The target was a polyketide cyclase / dehydrase and lipid transport protein from Actinomycetes.

Target sequence: MQDVEVRRHVAAPVERVWELATDLEGAPRVVSGIESVEVLTPGPFAVGTRWRETRRIFGRSATEEMTVTAVEPHRSYTTEASGPGVRYVSGFAFAPSAGGGTDVTASFGAEPTTTVARVLGALTAPLGRRAIAKALAQDVADIATAAERG

Starting minibinder sequence: GEERIKELKEQIREVEEKMEPHYRKIRNITREVEENPDMDDEEFDKLMKAAMFLSDINFGLEKILDALFEKLKEAEGQ

The predicted pose of the binder on its target:
């Protein structure tokens, strides 16, 4: 289930925005929230691509293994990751804007898989939505900044 | 036997009781954030760190519960 969605117009062509969004090795230089990336499946960005992504979250480093589960080139992609008792689903969609540029939509959802995760999810939902919305907005803003410079 | 099943059920109950104070504190943190929408980022981050710490404790306790439930299942199948 999708918990959070952010939208942003980027003054750059879809192809450029896509290239930046899917350049896993370049991500720590572009996306301020990403500390490091370890690509596990070299080759083109595609269904089955996997990497370890480390972020600093509330004073501690968190590493997640990400897997691409769906791709429509220059249109959208979906990734999944797992944490203790939770499955995370993230998405990016890219659409040419009528006036030029690209409309980017980023989304995030968490699906609890254990009783404790379900209870904690219910108890912390407002906290999580606030924190995730801020992080997603920053990620998309960073991509936009990089894309608009080129 | 029957006595082993009773012991396991009591151990399960005891672990569940240890989780409750952590859930209560987390609910209070969430309420504090909801009641103060103008809370600055530094204060929010402190509360979020506390909620994450308490959550980690209950995830740890869940692992103990999982092991106890497996033992109970084995005992009930005998």
């Amino acid at each position: 289930m999708q918990d959070v969605e952010v939208r942003r117009h980027v003054a750059a062509p879809v192809e450029r925005v896509w290239e930046l969004a899917t350049d896993l090795e370049g991500a720590p230089r572009v996306v301020s929230g990403i500390e490091s990336v370890e690509v596990l499946t070299p080759g083109p960005f595609a269904v089955g691509t996997r990497w370890r992504e480390t972020r600093r979250i509330f004073g501690r480093s968190a590493t997640e293994e990400m897997t691409v589960t769906a791709v429509e080139p220059h249109r959208s992609y979906t990734t999944e990751a797992s944490g203790p008792g939770v499955r995370y689903v993230s998405g990016f969609a890219f659409a040419p804007s009528a006036g030029g540029g690209t409309d980017v939509t980023a989304s995030f959802g968490a699906e609890p898989t254990t009783t404790v995760a379900r209870v904690l999810g219910a108890l912390t939902a407002p906290l999580g939505r606030r924190a995730i919305a801020k992080a997603l907005a920053q990620d998309v803003a960073d991509i936009a900044t990089a894309a608009e410079r080129g | 036997g029957e006595e082993r099943i009773k012991e396991l059920k009591e151990q399960i109950r005891e672990v569940e009781e240890k989780m409750e104070p952590h859930y209560r504190k987390i609910r209070n943190i969430t309420r504090e954030v909801e009641e103060n929408p103008d809370m600055d980022d530094e204060e929010f981050d402190k509360l979020m760190k506390a909620a994450m710490f308490l959550s980690d404790i209950n995830f740890g306790l869940e692992k103990i519960l999982d092991a106890l439930f497996e033992k109970l299942k084995e005992a009930e199948g005998q």

All structures and effects on binding were computed from models of the complex, and none was measured.

E34F/D45I/N58M was predicted to bind much more weakly than the starting sequence. Binder E34 had rested against target P126 and binder D45 against target F58, while binder N58 only grazed target V116. The variant had no reliable docked structure, so the effects of the three hydrophobic replacements could not be separated.

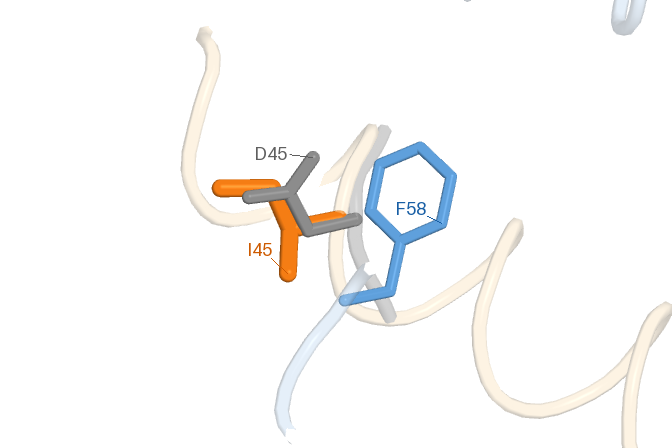
D45I beside target F58, with the old side chain in gray, the new one in orange and target residues in blue. Dashes in these pictures mark polar contacts in a single prediction; the text goes by what most predictions agree on, which may be fewer bonds.

D41M/F59M/E62K was far inferior by the score. In the parent sequence, D41 formed a salt bridge with target K134, F59 packed against target P84, V116, A117 and L120, and E62 hydrogen-bonded to target T114 and the V116 backbone. Methionine cannot form that salt bridge, but with no dependable pose the cause remained open.

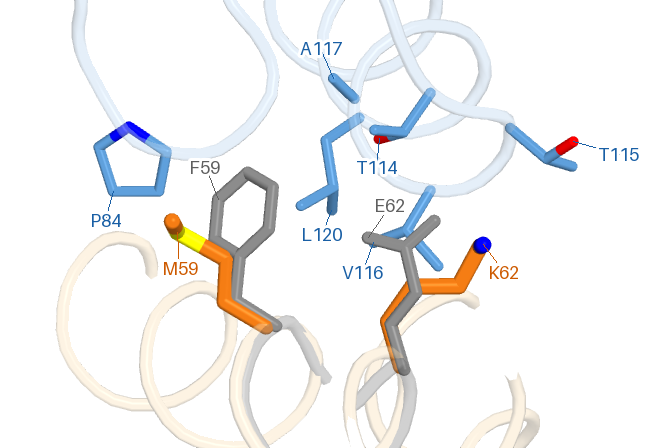
F59M and E62K near target P84, T114, V116, A117 and L120, with the variant overlaid on the parent pose.

Y23D/M39L/D56E was predicted to destabilize the complex greatly. Binder Y23 had covered target V119, L120 and L123, the backbone of binder M39 had hydrogen-bonded to target R130, and binder D56 had paired with target R60. The variant could not be placed with confidence, although a carboxylate at position 23 would plausibly suit that nonpolar patch poorly.

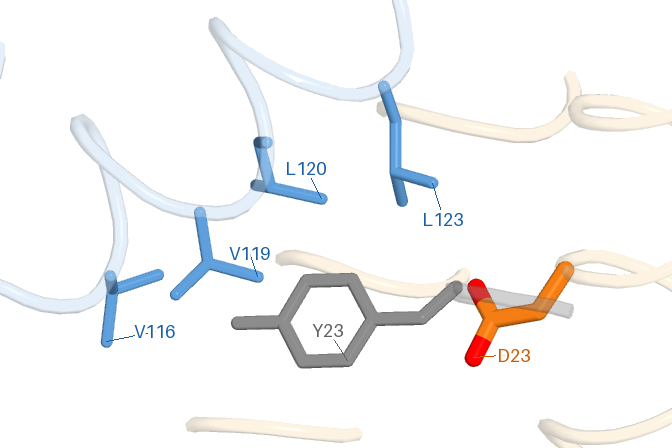
Y23D with target V116, V119, L120 and L123.

D45A was predicted to bind more tightly and became the parent sequence. Both side chains, on the binder's second helix, packed against target F58. Alanine probably preserved this contact without the cost of stripping water from a charge beside an aromatic ring, and it also favors helix formation.

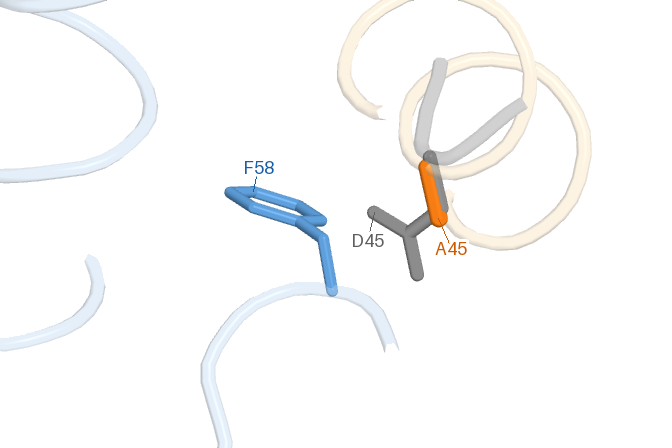
D45A next to target F58.

E14A/E62G/F69E was superior by the score, and all three mutations were carried forward. Binder positions 14 and 69 had no persistent target contact before or after. Glycine at 62 gave up the hydrogen bonds to target T114 and V116, leaving only a faint touch on V116, and binder F59 also lost contact with V116. These changes did not explain the gain, and no single mutation could be credited.

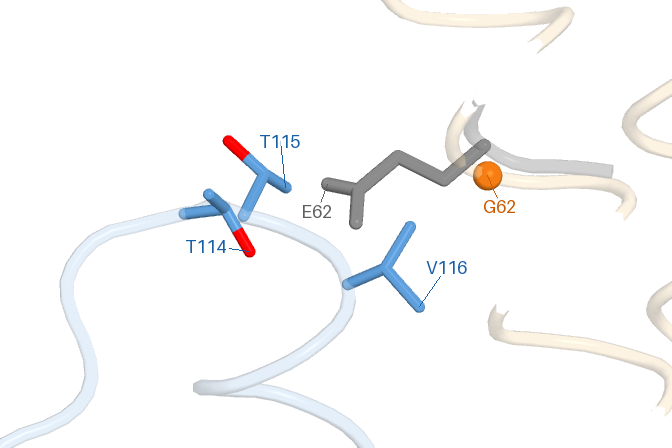
E62G with target T114, T115 and V116.

For E34N/D41F/N58S, much weaker binding was predicted. Binder N34 still met target P126, S58 packed against target L120, and T30 gained contact with target L127. Binder F41 lay against target F58 and K134 but could not replace the salt bridge to K134, a loss that may have outweighed the added packing.

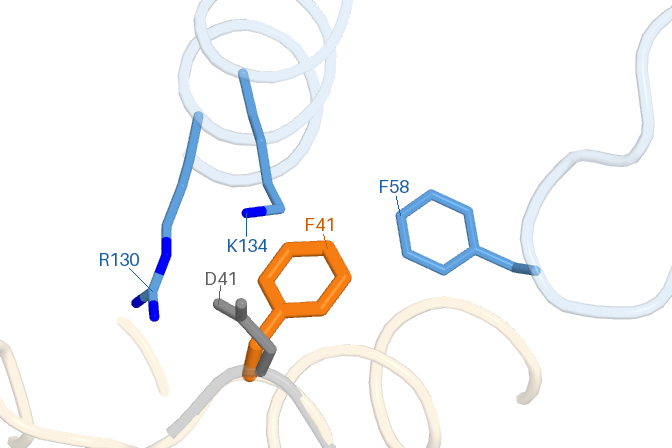
D41F among target F58, R130 and K134.

V33M/D41N/D56K was predicted to destabilize the complex severely. Binder V33 had packed against target L127, and the two aspartates had paired with target K134 and R60. No trustworthy pose emerged, but removing both acids and placing a lysine near R60 probably spoiled the charge complementarity.

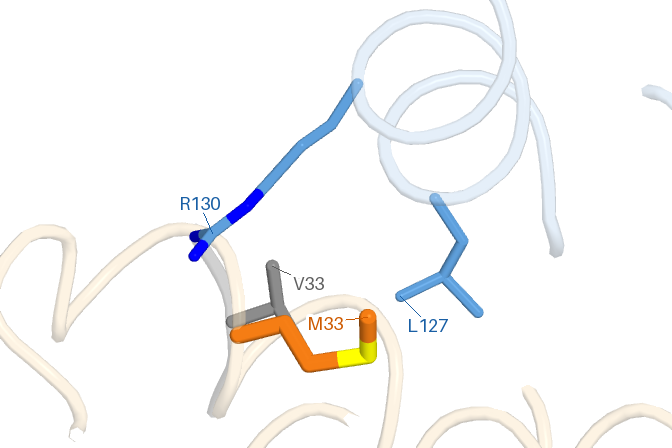
V33M near target L127 and R130, with the variant overlaid on the parent pose.

A45L was inferior to the parent sequence by the score. Leucine contacted target F58 as alanine had, but neighboring binder F44 lost its own contact with that ring. The larger side chain may have crowded the site, suggesting that position 45 needed to be small as well as uncharged.

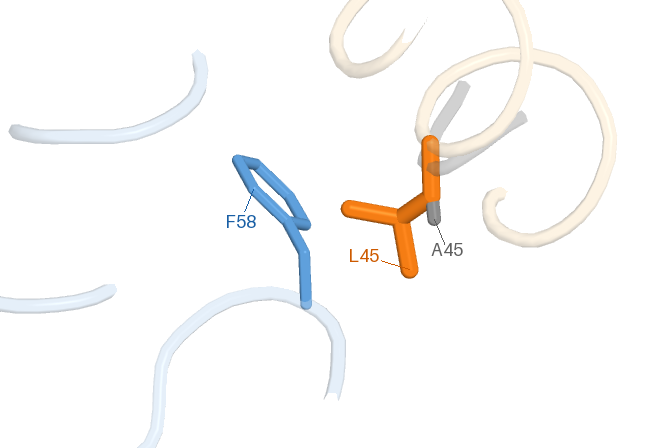
A45L beside target F58.

F44S/N58Q/F59L was predicted to bind far more weakly. Binder F44 had packed against target F58, L127, R130 and A131, whereas serine made no lasting contact. The binder's hydrogen bond to target R130 and salt bridge to K134 also disappeared, and binder K49 shifted from target F58 to R60. Binder Q58 met target L120, and L59 kept the contacts of F59, so removal of the ring at 44 was the likeliest cause.

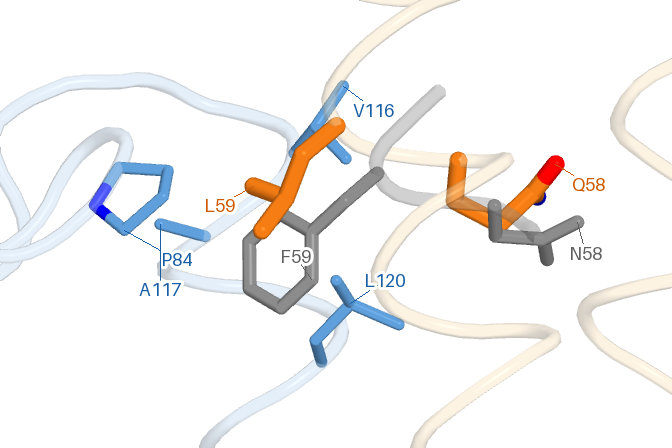
F59L and N58Q with target P84, V116, A117 and L120.

With I26D, the complex was predicted to be strongly destabilized. Isoleucine on the binder's first helix had packed against target L123, while aspartate contacted target T124 instead. The mutation probably traded a favorable hydrophobic pairing for a poorly solvated charge.

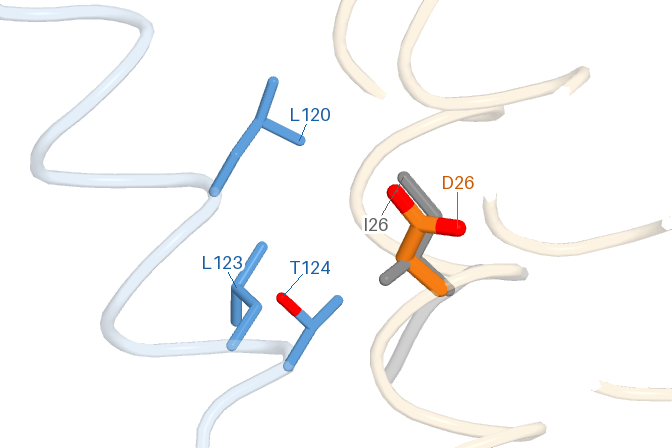
I26D near target L120, L123 and T124.

Y23W was markedly inferior by the score. Tryptophan retained the tyrosine's contacts with target V119, L120 and L123 and added V116, so the contacts alone did not account for the result. The larger ring may have fitted less well, or the tyrosine hydroxyl may have mattered.

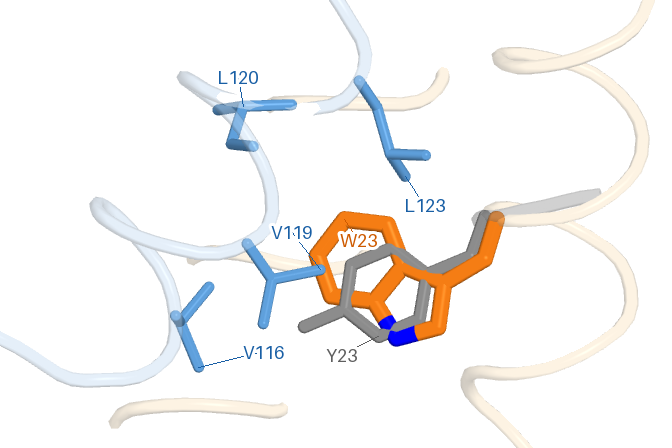
Y23W against target V116, V119, L120 and L123.

A51G was predicted to bind more weakly. The binder's alanine had only brushed target L127, and glycine lost even that contact. Glycine may also have loosened the second helix, which carried much of the interface.

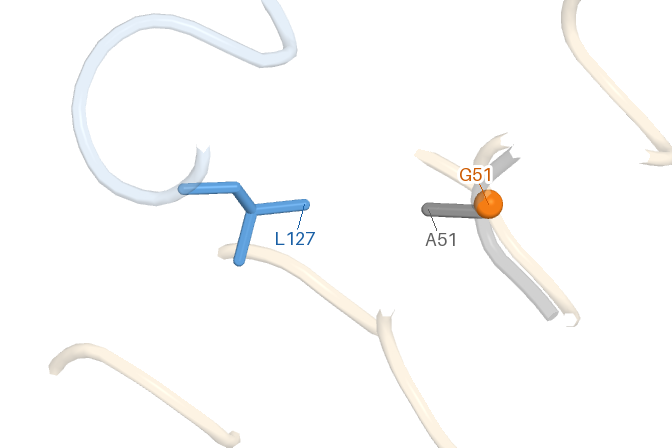
A51G near target L127.

Y23R/K49T/S55Y was predicted to destabilize the complex substantially. Binder R23 kept only target L123 of the tyrosine's three partners, T49 scarcely reached target F58, and Y55 contacted target L120 as serine had. Binder N58 gained packing on target L120, but binder M19 and F59 lost target V116 and A117, respectively. Poorer coverage of this hydrophobic helix was a plausible cause, though no mutation was isolated.

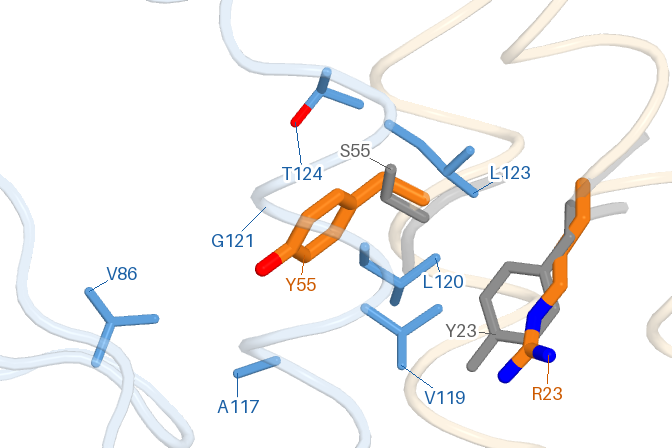
Y23R and S55Y with target residues including V119, L120, L123 and T124.

Weaker binding was predicted for M52K. Methionine had packed against target F58 and R60, whereas lysine held no stable contact, perhaps because R60 repelled it. The salt bridge from binder D56 to target R60 broke as well, and binder F59 moved from target A117 and L120 to G85.

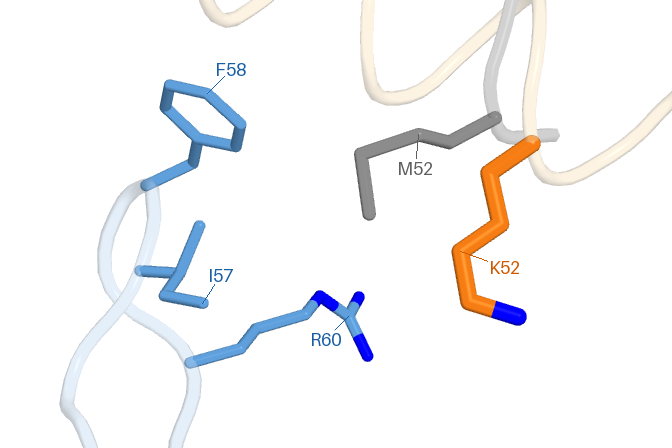
M52K with target I57, F58 and R60.

M52F was inferior by the score. Phenylalanine kept the contacts with target F58 and R60 and added I57, so lost packing was not the explanation. Together with M52K, this suggested that the site preferred a side chain that was both nonpolar and flexible.

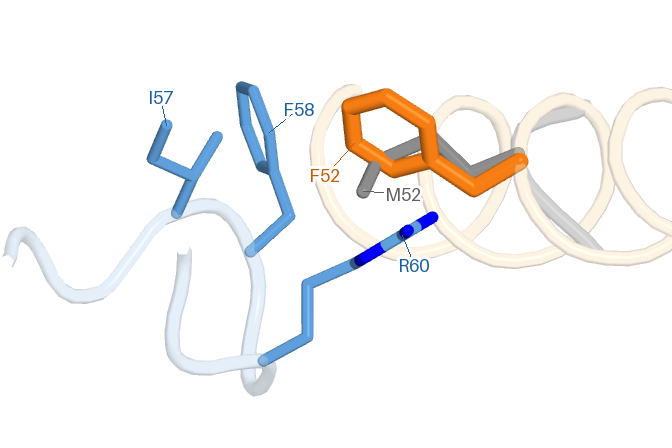
M52F with target I57, F58 and R60.

R27N/F44L/D56S was predicted to bind much more weakly. Binder N27 still contacted target L123, but L44 retained only a marginal contact with target R130, and S56 could not form the salt bridge to target R60. Binder M39 lost its hydrogen bond to target R130, binder M52 left target R60, and binder F59 exchanged target A117 for G85. Both the smaller side chain at 44 and the missing acid at 56 may have contributed.

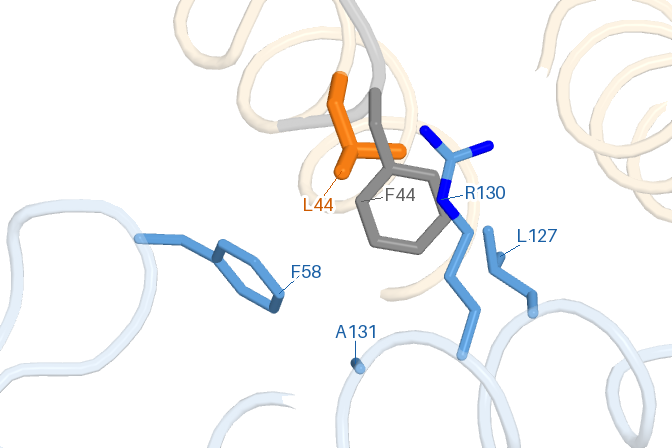
F44L among target F58, L127, R130 and A131.

F59L, on its own, was predicted to stabilize the complex and was adopted into the parent sequence. Leucine kept the packing against target A117 and L120 and relinquished P84. A compact aliphatic side chain may have fitted this helical surface better than the ring did. The result also supported attributing the earlier decline of F44S/N58Q/F59L to its other mutations.

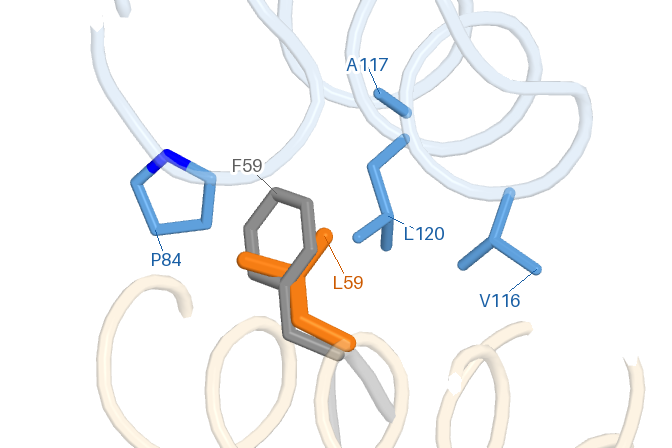
F59L with target P84, V116, A117 and L120.

P37I/D41S/G62D was far inferior by the score. In the binder, I37 lost the proline's slight contact with target R130, S41 lost the salt bridge to target K134, and D62 packed against target V116. Binder D40 took over the pairing with K134, and binder M52 reached target I57. However, binder M39 exchanged its hydrogen bond to target R130 for packing, while binder F44 and T30 lost target R130 and P126, respectively. Rearrangement around the loop between the binder's helices may have been responsible.

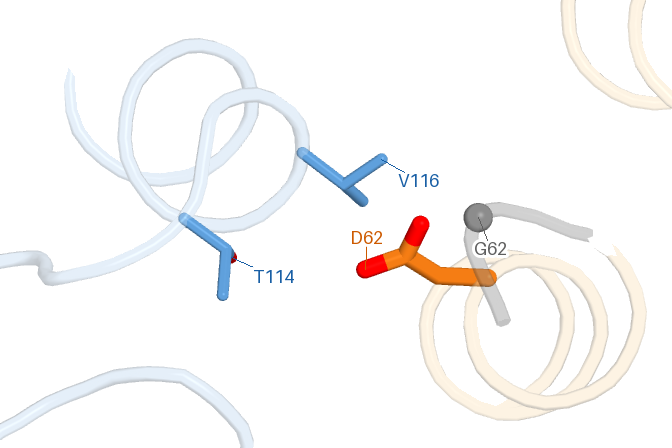
G62D near target T114 and V116.

The best design combined E14A/D45A/F59L/E62G/F69E. It had a confidently modelled interface and was predicted to bind much more tightly than the starting minibinder.

Final sequence: GEERIKELKEQIRAVEEKMEPHYRKIRNITREVEENPDMDDEEFAKLMKAAMFLSDINLGLGKILDALEEKLKEAEGQ

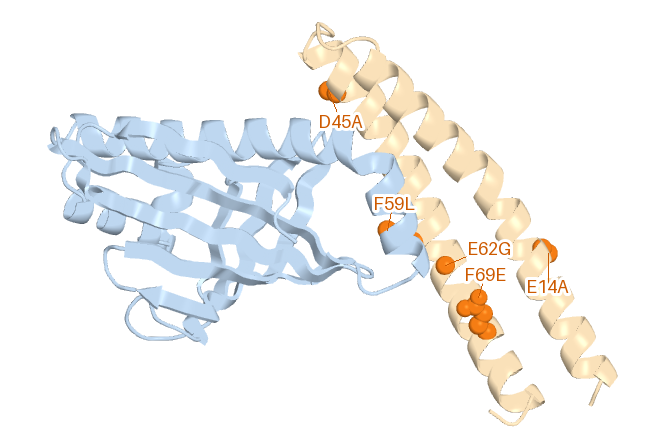
The final complex, with the target in pale blue, the binder in pale orange and the mutated side chains as orange spheres.

Overall, the predictions favored a binder that covered the target's hydrophobic helical surface from V116 to L127 with closely fitting side chains: tyrosine at 23, isoleucine at 26 and leucine at 59, supported by M19, V33 and M48. Around target F58, they favored an aromatic residue at binder position 44, a small uncharged one at 45 and a flexible nonpolar one at 52. Binder D41 and D56 paired with target K134 and R60, and the binder's M39 backbone hydrogen-bonded to target R130. Every variant that replaced F44 or either aspartate fared much worse, although each also carried other mutations.

The predictions disfavored charge at binder positions 26, 45 and 52, glycine at 51, and greater bulk at 23, 45 and 52. Added contacts did not ensure tighter predicted binding, and the hydrogen bonds of binder E62 appeared dispensable.